The target is a nuclear transport factor 2 family protein from Nocardia; the sequence shown may be one domain of it.

Target sequence: SELGFSTRAVHAGFDPEGRGHRGRDAIAAFWDKAIAATESIEFLFGDSFACGSEVAFTGLIRSTLGGHVIDAEGVFTYRVDEAGKIAALRAYWEVDRAMKTARPA

Starting binder sequence: DEEFDIDLDEDEEIDEEEFYELLEKVAEFLKEGKSKEANKLMKFLIKQSKKNPEFSELFFEFLIENSNQ

Here is the predicted structure of the unmutated complex.
């Protein structure tokens, strides 16, 4: 399986296979933990682009965590396989950049 | 192509069930390599999610539930 999230710094585009969470159970466990730790989570979309079986989105994921709001601006992609399932799920964002947006909710 | 059977009127309000079903339709278009159609529908869904921020959670749910094992 090629499923996973990539949480890379400015060089995420140079390692599209980057280390993330692989497989449905690992991805779900990650999101369950992230959701349990946050008061809210929202995707604020910019635009989208598609080619072949893959779509890319610009925008940010806005999270409220510990009374603070953090905006993880980035590029997010997913690719669908011949069975209609998401075979690759990637996120290109920079932790330092996101943390600089932190502010009281 | 330029012609969907689905009416993509931006003023039309859709509910959570319709939003999720249309996300499934995007995946069907991508599976078939119909990226132009997939993106047209995705742009419509993006506009809907800007009107109804709670749809963001449905998007995350869709990604998780439709991920390959």
């Amino acid at each position: 399986s090629e499923l996973g999230f990539s949480t890379r710094a400015v060089h995420a585009g140079f390692d599209p296979e980057g280390r993330g969470h692989r497989g449905r159970d690992a991805i779900a466990a990650f999101w369950d933990k992230a959701i349990a730790a946050t008061e809210s989570i929202e995707f604020l979309f910019g635009d989208s682009f598609a080619c072949g079986s893959e779509v890319a989105f610009t925008g940010l994921i806005r999270s409220t965590l510990g009374g603070h709001v953090i905006d993880a601006e980035g590029v997010f992609t997913y690719r669908v396989d011949e069975a209609g399932k998401i075979a690759a799920l990637r996120a290109y964002w920079e932790v330092d950049r996101a943390m600089k947006t932190a502010r009281p909710a | 192509d330029e012609e969907f059977d689905i009416d993509l009127d931006e003023d039309e309000e859709i509910d959570e069930e319709e939003f999720y079903e249309l996300l499934e339709k995007v995946a069907e278009f991508l599976k078939e390599g119909k990226s132009k159609e997939a993106n047209k529908l995705m742009k419509f869904l993006i506009k809907q999610s800007k009107k109804n921020p709670e749809f963001s959670e449905l998007f995350f749910e869709f990604l998780i539930e439709n991920s390959n094992q």

The structures and the outcomes described here are all computed, not measured: they are plausible predictions from a structural model that no experiment has verified.

## Candidate 1: Q69D

The first template is the starting design itself. The change is at the binder's last residue, in the loop after helix 3, where Q69 makes only light contact with the target's R24. Aspartate is shorter than glutamine and carries a negative charge.

By the score, this candidate is superior to the template, so D69 is carried forward. The new side chain lies lightly against the target's S1, R8, G23 and R24. A likely reason is charge: an acid suits a neighborhood containing two arginines, R8 and R24, although the contacts remain slight.

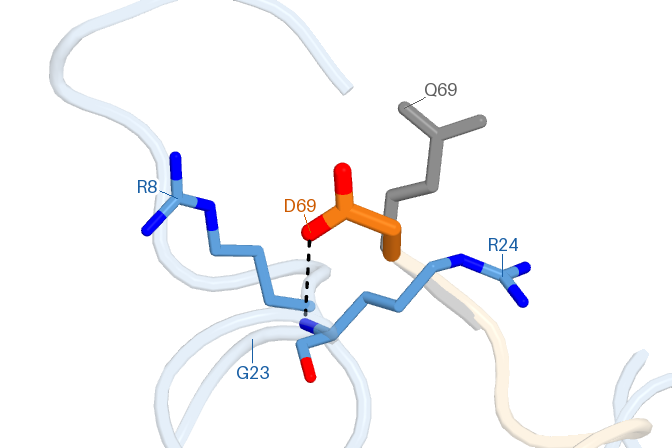
Q69D in close-up, with the old side chain in gray, the new one in orange and the target's R8, G23 and R24 in blue. Each close-up shows one of several predicted models, with close polar atoms joined by dashes; the text follows the consensus of the predictions, so the two can differ.

## Candidate 2: F59L

Binder residue F59 sits in helix 3, against an aromatic patch made of the target's F43, F45, F57 and Y78. The change swaps its ring for leucine's smaller, flexible side chain, which is still greasy.

The calculation favors leucine, and L59 joins the template. L59 keeps its contact with the target's F45 and F57 but gives up F43 and Y78. Meanwhile the binder's neighboring F60 now reaches F45 and F57. Perhaps the smaller side chain leaves room for F60 to settle against the patch.

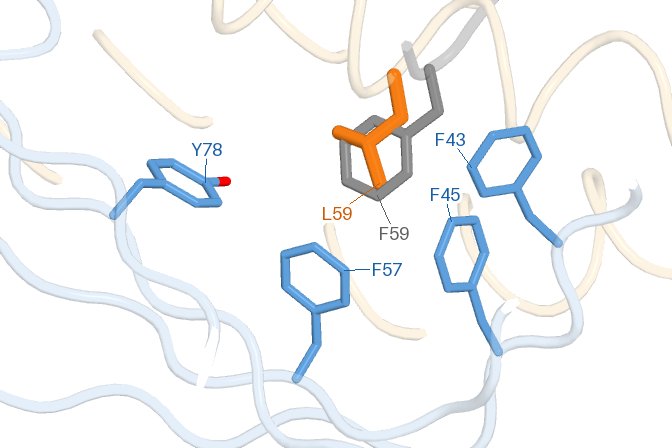
F59L in close-up, with the target's F43, F45, F57 and Y78.

## Candidate 3: A27F

A27 is in helix 1 of the binder, where its small methyl group makes slight contact with the target's V80 and G84. Phenylalanine puts a large aromatic ring in the same place.

This change is predicted to be strongly damaging, and the template stays as it was. The ring does find greasy partners in the target's V80 and I86, but the whole binder shifts. Binder residue L30 loses Y78, K31 loses E82 and S56 loses F43. The likely problem is size: in this template, the ring seems to gain its own contacts at its neighbors' expense.

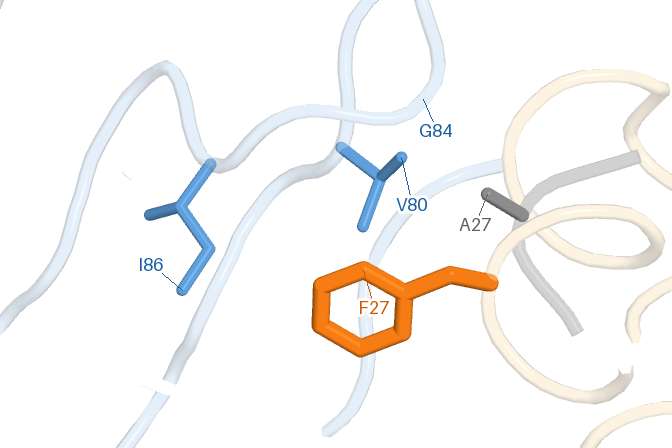
A27F in close-up, with the target's V80, G84 and I86.

## Candidate 4: L30S, K31T and N66D

Three changes are made together. In helix 1, L30 rests against the target's S53, V55, Y78 and V80, while its neighbor K31 lies along E82, A83 and G84. In helix 3, N66 pairs backbone to backbone with the target's I86. The changes replace a greasy side chain with a small polar one, remove a positive charge, and add a negative one.

The candidate is expected to be a much weaker binder, and the template is kept. The model no longer places the binder reliably, so there are no new contacts to interpret. Losing leucine's greasy surface beside V55 and V80 may contribute, but nothing here separates the three changes.

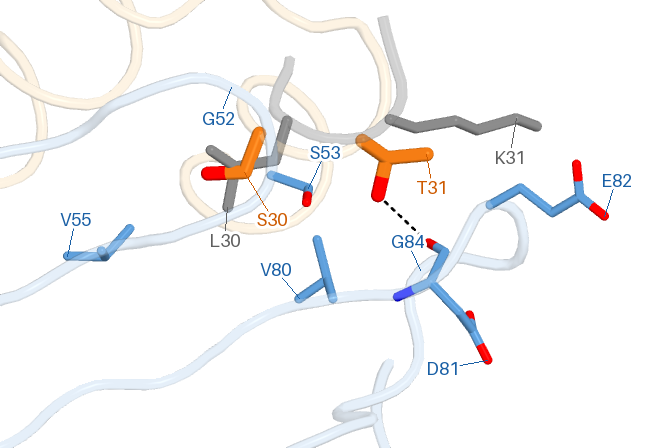
L30S and K31T in close-up, with the target's G52, S53, V55, V80, D81, E82 and G84.

## Candidate 5: K31R, S35D and S67H

K31 is changed again, this time to arginine, which keeps the positive charge. In helix 2, S35 fits against the target's A50, C51 and G52, and it becomes aspartate. In the C-terminal loop, S67 lies on the target's R24, and it becomes histidine.

The calculation disfavors this combination by a wide margin, so the template does not change. The binder shifts on the target. R31 keeps only a light touch on V80, D35 has no lasting contact, and H67 grazes E2 and I27. Binder residue N39, itself unchanged, loses its hydrogen bonds to the target's S48. The contacts do not show which change starts the shift.

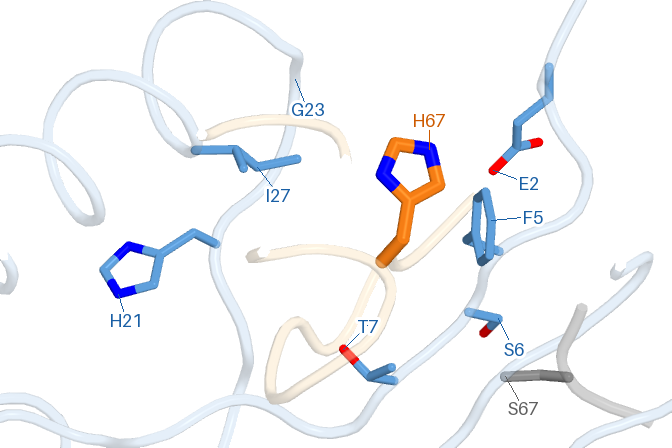
S67H in close-up, with the old binder laid onto the new pose and the target's E2, F5, S6, T7, H21, G23 and I27.

## Candidate 6: N68P

N68 is in the binder's C-terminal loop. Its backbone hydrogen-bonds with the backbones of the target's R24 and I86, and its side chain rests on K85. The change is to proline, whose side chain closes back onto its own backbone.

Proline is predicted to be severely damaging here, and N68 stays in the template. P68 still lies against K85, but the backbone hydrogen bonds are gone. That fits proline's chemistry, since it lacks the backbone N–H that other residues have. Farther away, binder residue I46 also loses the target's D47 and S48.

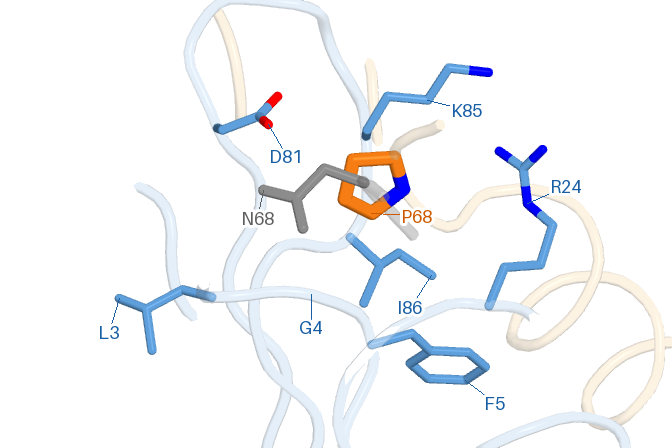
N68P in close-up, with the target's L3, G4, F5, R24, D81, K85 and I86.

## Candidate 7: S67L

This candidate returns to S67, the small polar loop residue resting on the target's R24. Leucine makes it larger and greasy.

The change is predicted to be tolerated: the candidate scores about level with the template, which keeps S67. L67 lies against the target's R24, I27, I86 and L89, and its backbone hydrogen-bonds to R24. Elsewhere the binder gives some contacts back, as M42 loses F57, F60 loses F45 and I64 loses I27. These losses may offset the greasy contact gained.

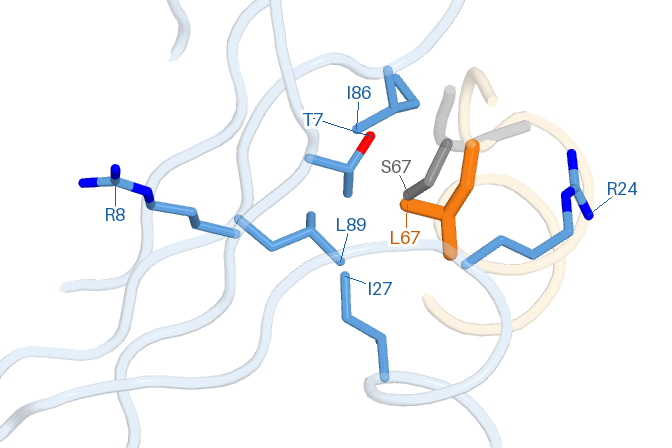
S67L in close-up, with the target's T7, R8, R24, I27, I86 and L89.

## Candidate 8: L63I

L63, in helix 3, sits among the target's Y78, I86 and L89. Isoleucine has the same number of carbons and is just as greasy, but it branches closer to the backbone.

The candidate is far inferior by the score, and L63 is retained. I63 still meets I86 and L89 but no longer reaches Y78. Since greasiness barely changes, shape is the likelier cause. Even so, one lost contact seems a thin explanation for so large a drop.

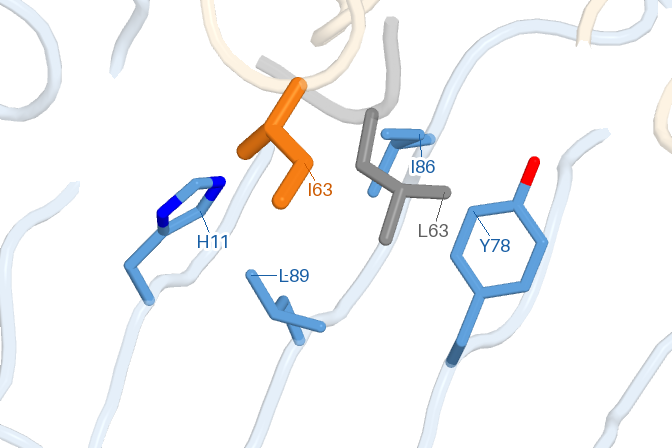
L63I in close-up, with the target's H11, Y78, I86 and L89.

## Candidate 9: I46D

In helix 2, I46 covers the target's F45, D47 and S48. The change replaces this greasy side chain with a short, negatively charged one.

A much weaker binder is expected, so the template keeps I46. D46 stays near F45 and hydrogen-bonds to its backbone, but it loses D47 and S48. The binder's K43 also loses its salt bridge with the target's D47. An acid is a poor replacement for a greasy side chain beside F45, and placing it near another acid, D47, probably adds to the cost.

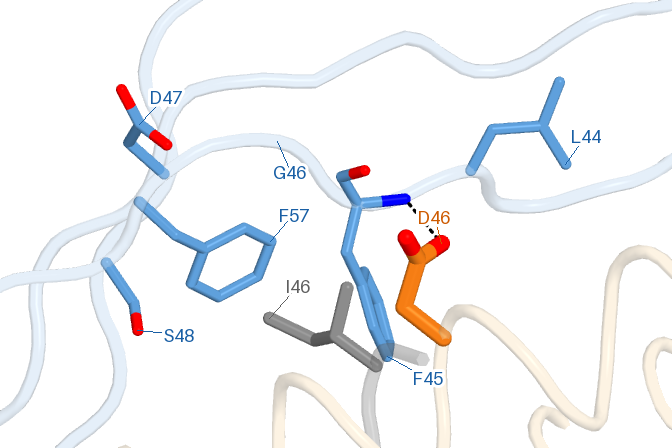
I46D in close-up, with the target's L44, F45, G46, D47, S48 and F57.

## Candidate 10: L59F, F60I and S67L

L59, which touches the target's F45 and F57, goes back to phenylalanine. Its helix 3 neighbor F60, set among W31, F43, F45, F57 and F76, becomes isoleucine. In the loop, S67, on R24, becomes leucine once more.

Together these changes are predicted to be advantageous, and all three enter the template. F59 now meets the target's F43, F57 and Y78, I60 sits against W31, I41 and F43, and L67 covers A9, R24, I27 and I86. One possible reading is that a large side chain at 59 and a smaller one at 60 share the greasy patch well. The gain belongs to the set, though, because S67L alone was about neutral in the earlier template.

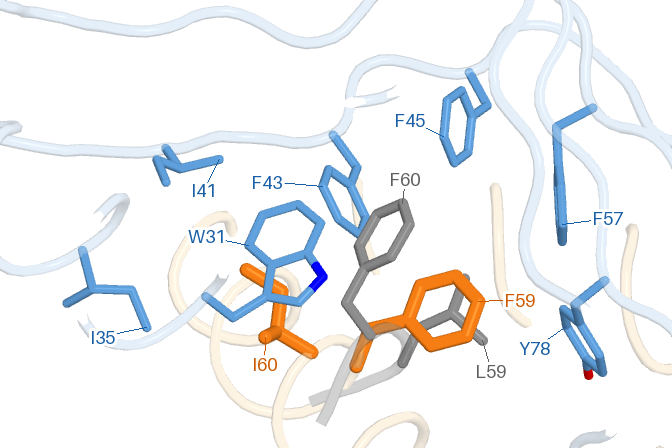
F60I and L59F in close-up, with the target's W31, I35, I41, F43, F45, F57 and Y78.

## Candidate 11: L63E, N66D and N68S

L63, among the target's Y78, I86 and L89, becomes glutamate. N66, paired through its backbone with I86, becomes aspartate. N68 becomes serine; its side chain hydrogen-bonds to D81 and to the backbones of T7 and A9, and its backbone pairs with I86.

The calculation strongly disfavors the trio, and the template stands. E63 hydrogen-bonds to W31 and Y78 but loses I86. D66 keeps its backbone pairing, while S68 keeps D81 and I86 but loses its bonds to T7 and A9. A charge at 63, in greasy surroundings, is a plausible contributor, though the changes were not tested separately.

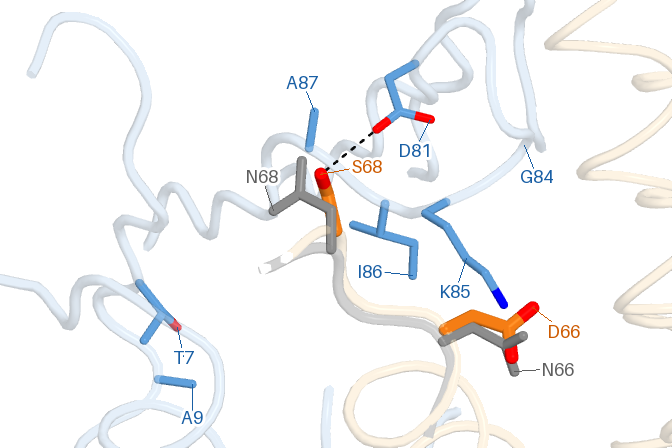
N68S and N66D in close-up, with the target's T7, A9, D81, G84, K85, I86 and A87.

## Candidate 12: A27F, M42A and S49F

A27F returns with two partners, both in helix 2. A27 still only grazes the target's V80 and G84. M42 lies against S48, F57 and Y78 and is cut back to alanine. S49 has no lasting contact and becomes phenylalanine.

This candidate is expected to be a stronger binder than the template, and it takes over that role. F27 now meets the target's Y78, V80 and I86, F49 covers F43 and F45, and A42 keeps F57. The added aromatic surface suits these greasy neighbors, which may explain the gain. No single change can claim it, and A27F alone was damaging in an earlier template.

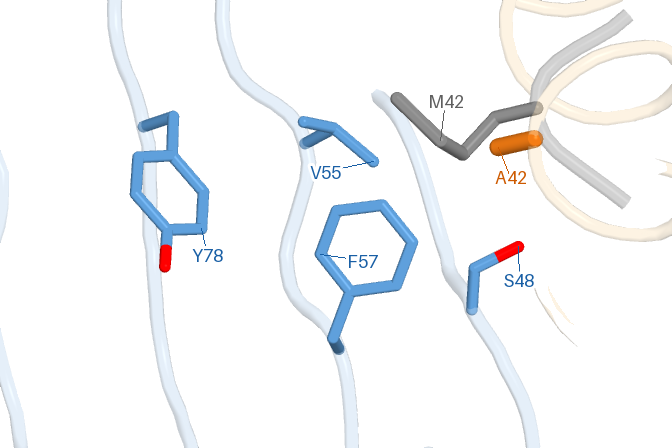
M42A in close-up, with the target's S48, V55, F57 and Y78.

## Candidate 13: F27N

The newly placed F27 in helix 1, which touches the target's Y78, V80 and I86, is changed to asparagine, a smaller and polar residue.

The score barely separates this candidate from the template, which keeps F27. N27 hydrogen-bonds to Y78 and still touches V80, but it loses I86. Binder residue L30 also regains Y78 and V80. The new polar contact and L30's return may roughly balance the lost greasy surface.

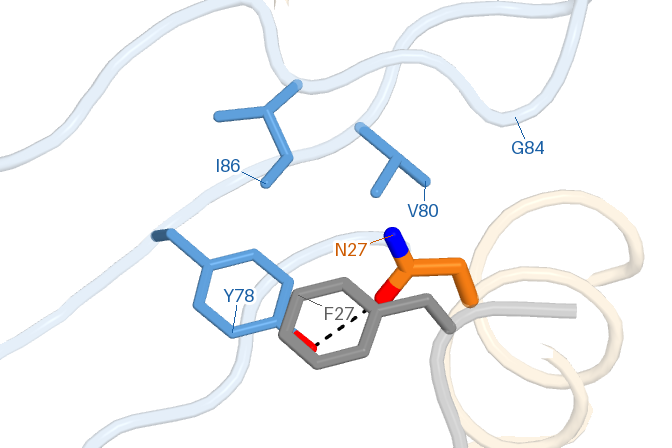
F27N in close-up, with the target's Y78, V80, G84 and I86.

## Candidate 14: F59Y

F59, in helix 3, lies against the target's F43 and Y78. Tyrosine keeps the aromatic ring and adds a hydroxyl group.

The candidate is inferior by the score, and F59 remains. Y59 still touches F43 and gains a hydrogen bond to Y78. That bond apparently does not repay the cost of placing a polar group in a largely greasy patch.

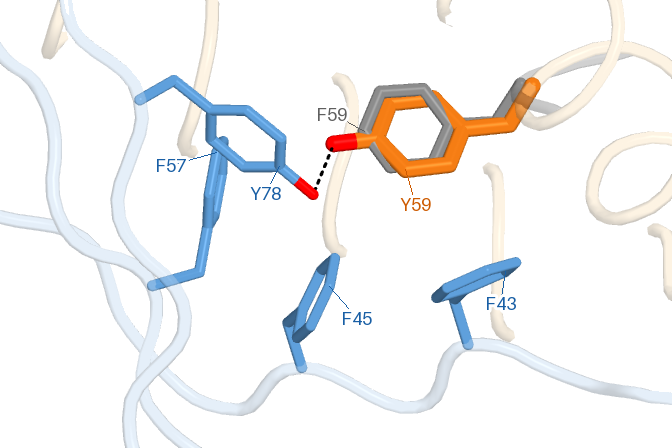
F59Y in close-up, with the target's F43, F45, F57 and Y78.

## Candidate 15: K50R

K50, near the end of helix 2, lightly touches the target's L44 and F45. Arginine keeps the positive charge on a longer, broader side chain.

The change is predicted to be tolerated, with no real difference in score, so K50 stays in the template. R50 lies against L44 and hydrogen-bonds to the backbone of F45. These extra contacts bring no predicted gain, and the model does not show why.

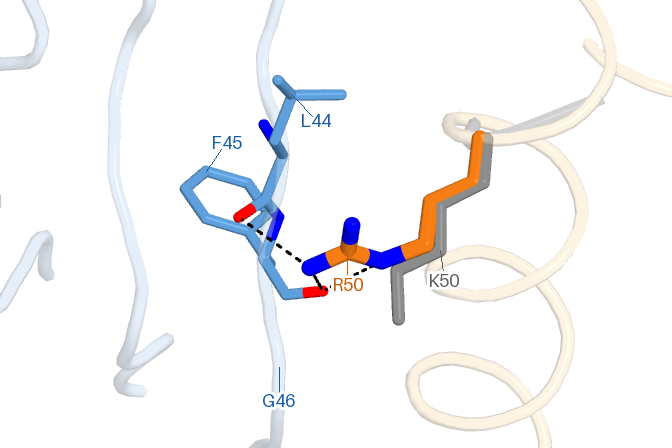
K50R in close-up, with the target's L44, F45 and G46.

## Candidate 16: L67N

In the C-terminal loop, L67 rests on the target's R24, I27 and I86, and its backbone hydrogen-bonds to R24. The change to asparagine gives up a greasy side chain for a polar one.

A weaker binder is expected, and L67 is kept. N67 only grazes K85 and I86, and the backbone bond to R24 is gone. Asparagine offers little to a greasy neighbor such as I27, which probably contributes.

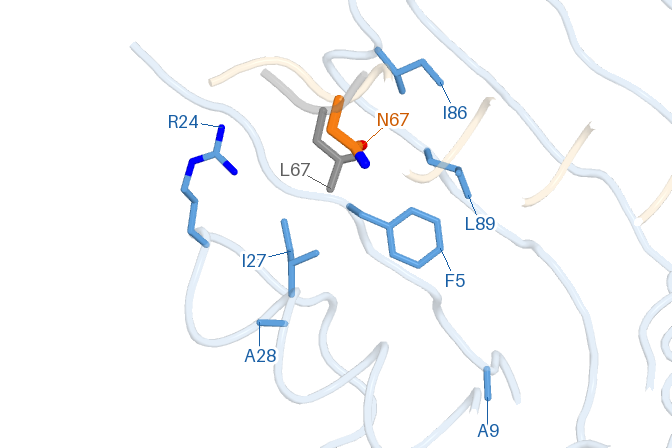
L67N in close-up, with the target's F5, A9, R24, I27, A28, I86 and L89.

## The final design

The best design overall is candidate 12, which is predicted to be a far stronger binder than the starting design. It differs from the start by A27F, M42A, S49F, F60I, S67L and Q69D; position 59 is phenylalanine again, as at the beginning.

Final binder sequence: DEEFDIDLDEDEEIDEEEFYELLEKVFEFLKEGKSKEANKLAKFLIKQFKKNPEFSELFIEFLIENLND

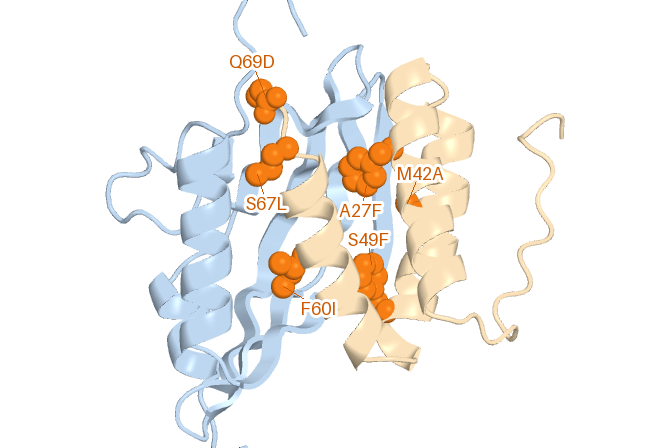
The whole final complex, with the target in pale blue, the binder in pale orange and the side chains that differ from the start as orange spheres.

## What this target wants from a binder

The predictions favor a greasy core facing the target's W31, F43, F45, F57, Y78, I86 and L89. Binder positions 46, 59, 60, 63 and 64 supply most of it. Position 63 favors leucine: isoleucine scores far worse, and glutamate appears only in a poor combination. Position 46 favors isoleucine over aspartate. Position 59 accepts phenylalanine or leucine, depending on its neighbors, but tyrosine is disfavored. Isoleucine at 60 and phenylalanine at 49 each arrived within a successful set, so their own worth is unproven.

Around this core, polar residues meet the target's edge. In the final model, N39 bonds to S48 and the backbone of F49, K43 forms a salt bridge with D47, and S56 bonds to the backbone of F43. None of these three was changed, so their importance is inferred from contacts alone.

In the C-terminal loop, N68 suits its place through both side chain and backbone, and proline there is best avoided. Leucine at 67 is favored over asparagine in the final template, though it was neutral against serine earlier. An acid at 69 suits the nearby arginines.

Position 27 depends on context: phenylalanine fails in one template and belongs to a winning set in another, where asparagine does about as well. Position 50 accepts lysine or arginine. Above all, the predictions advise against putting charge into the greasy core, and against assuming that an added contact is an added benefit.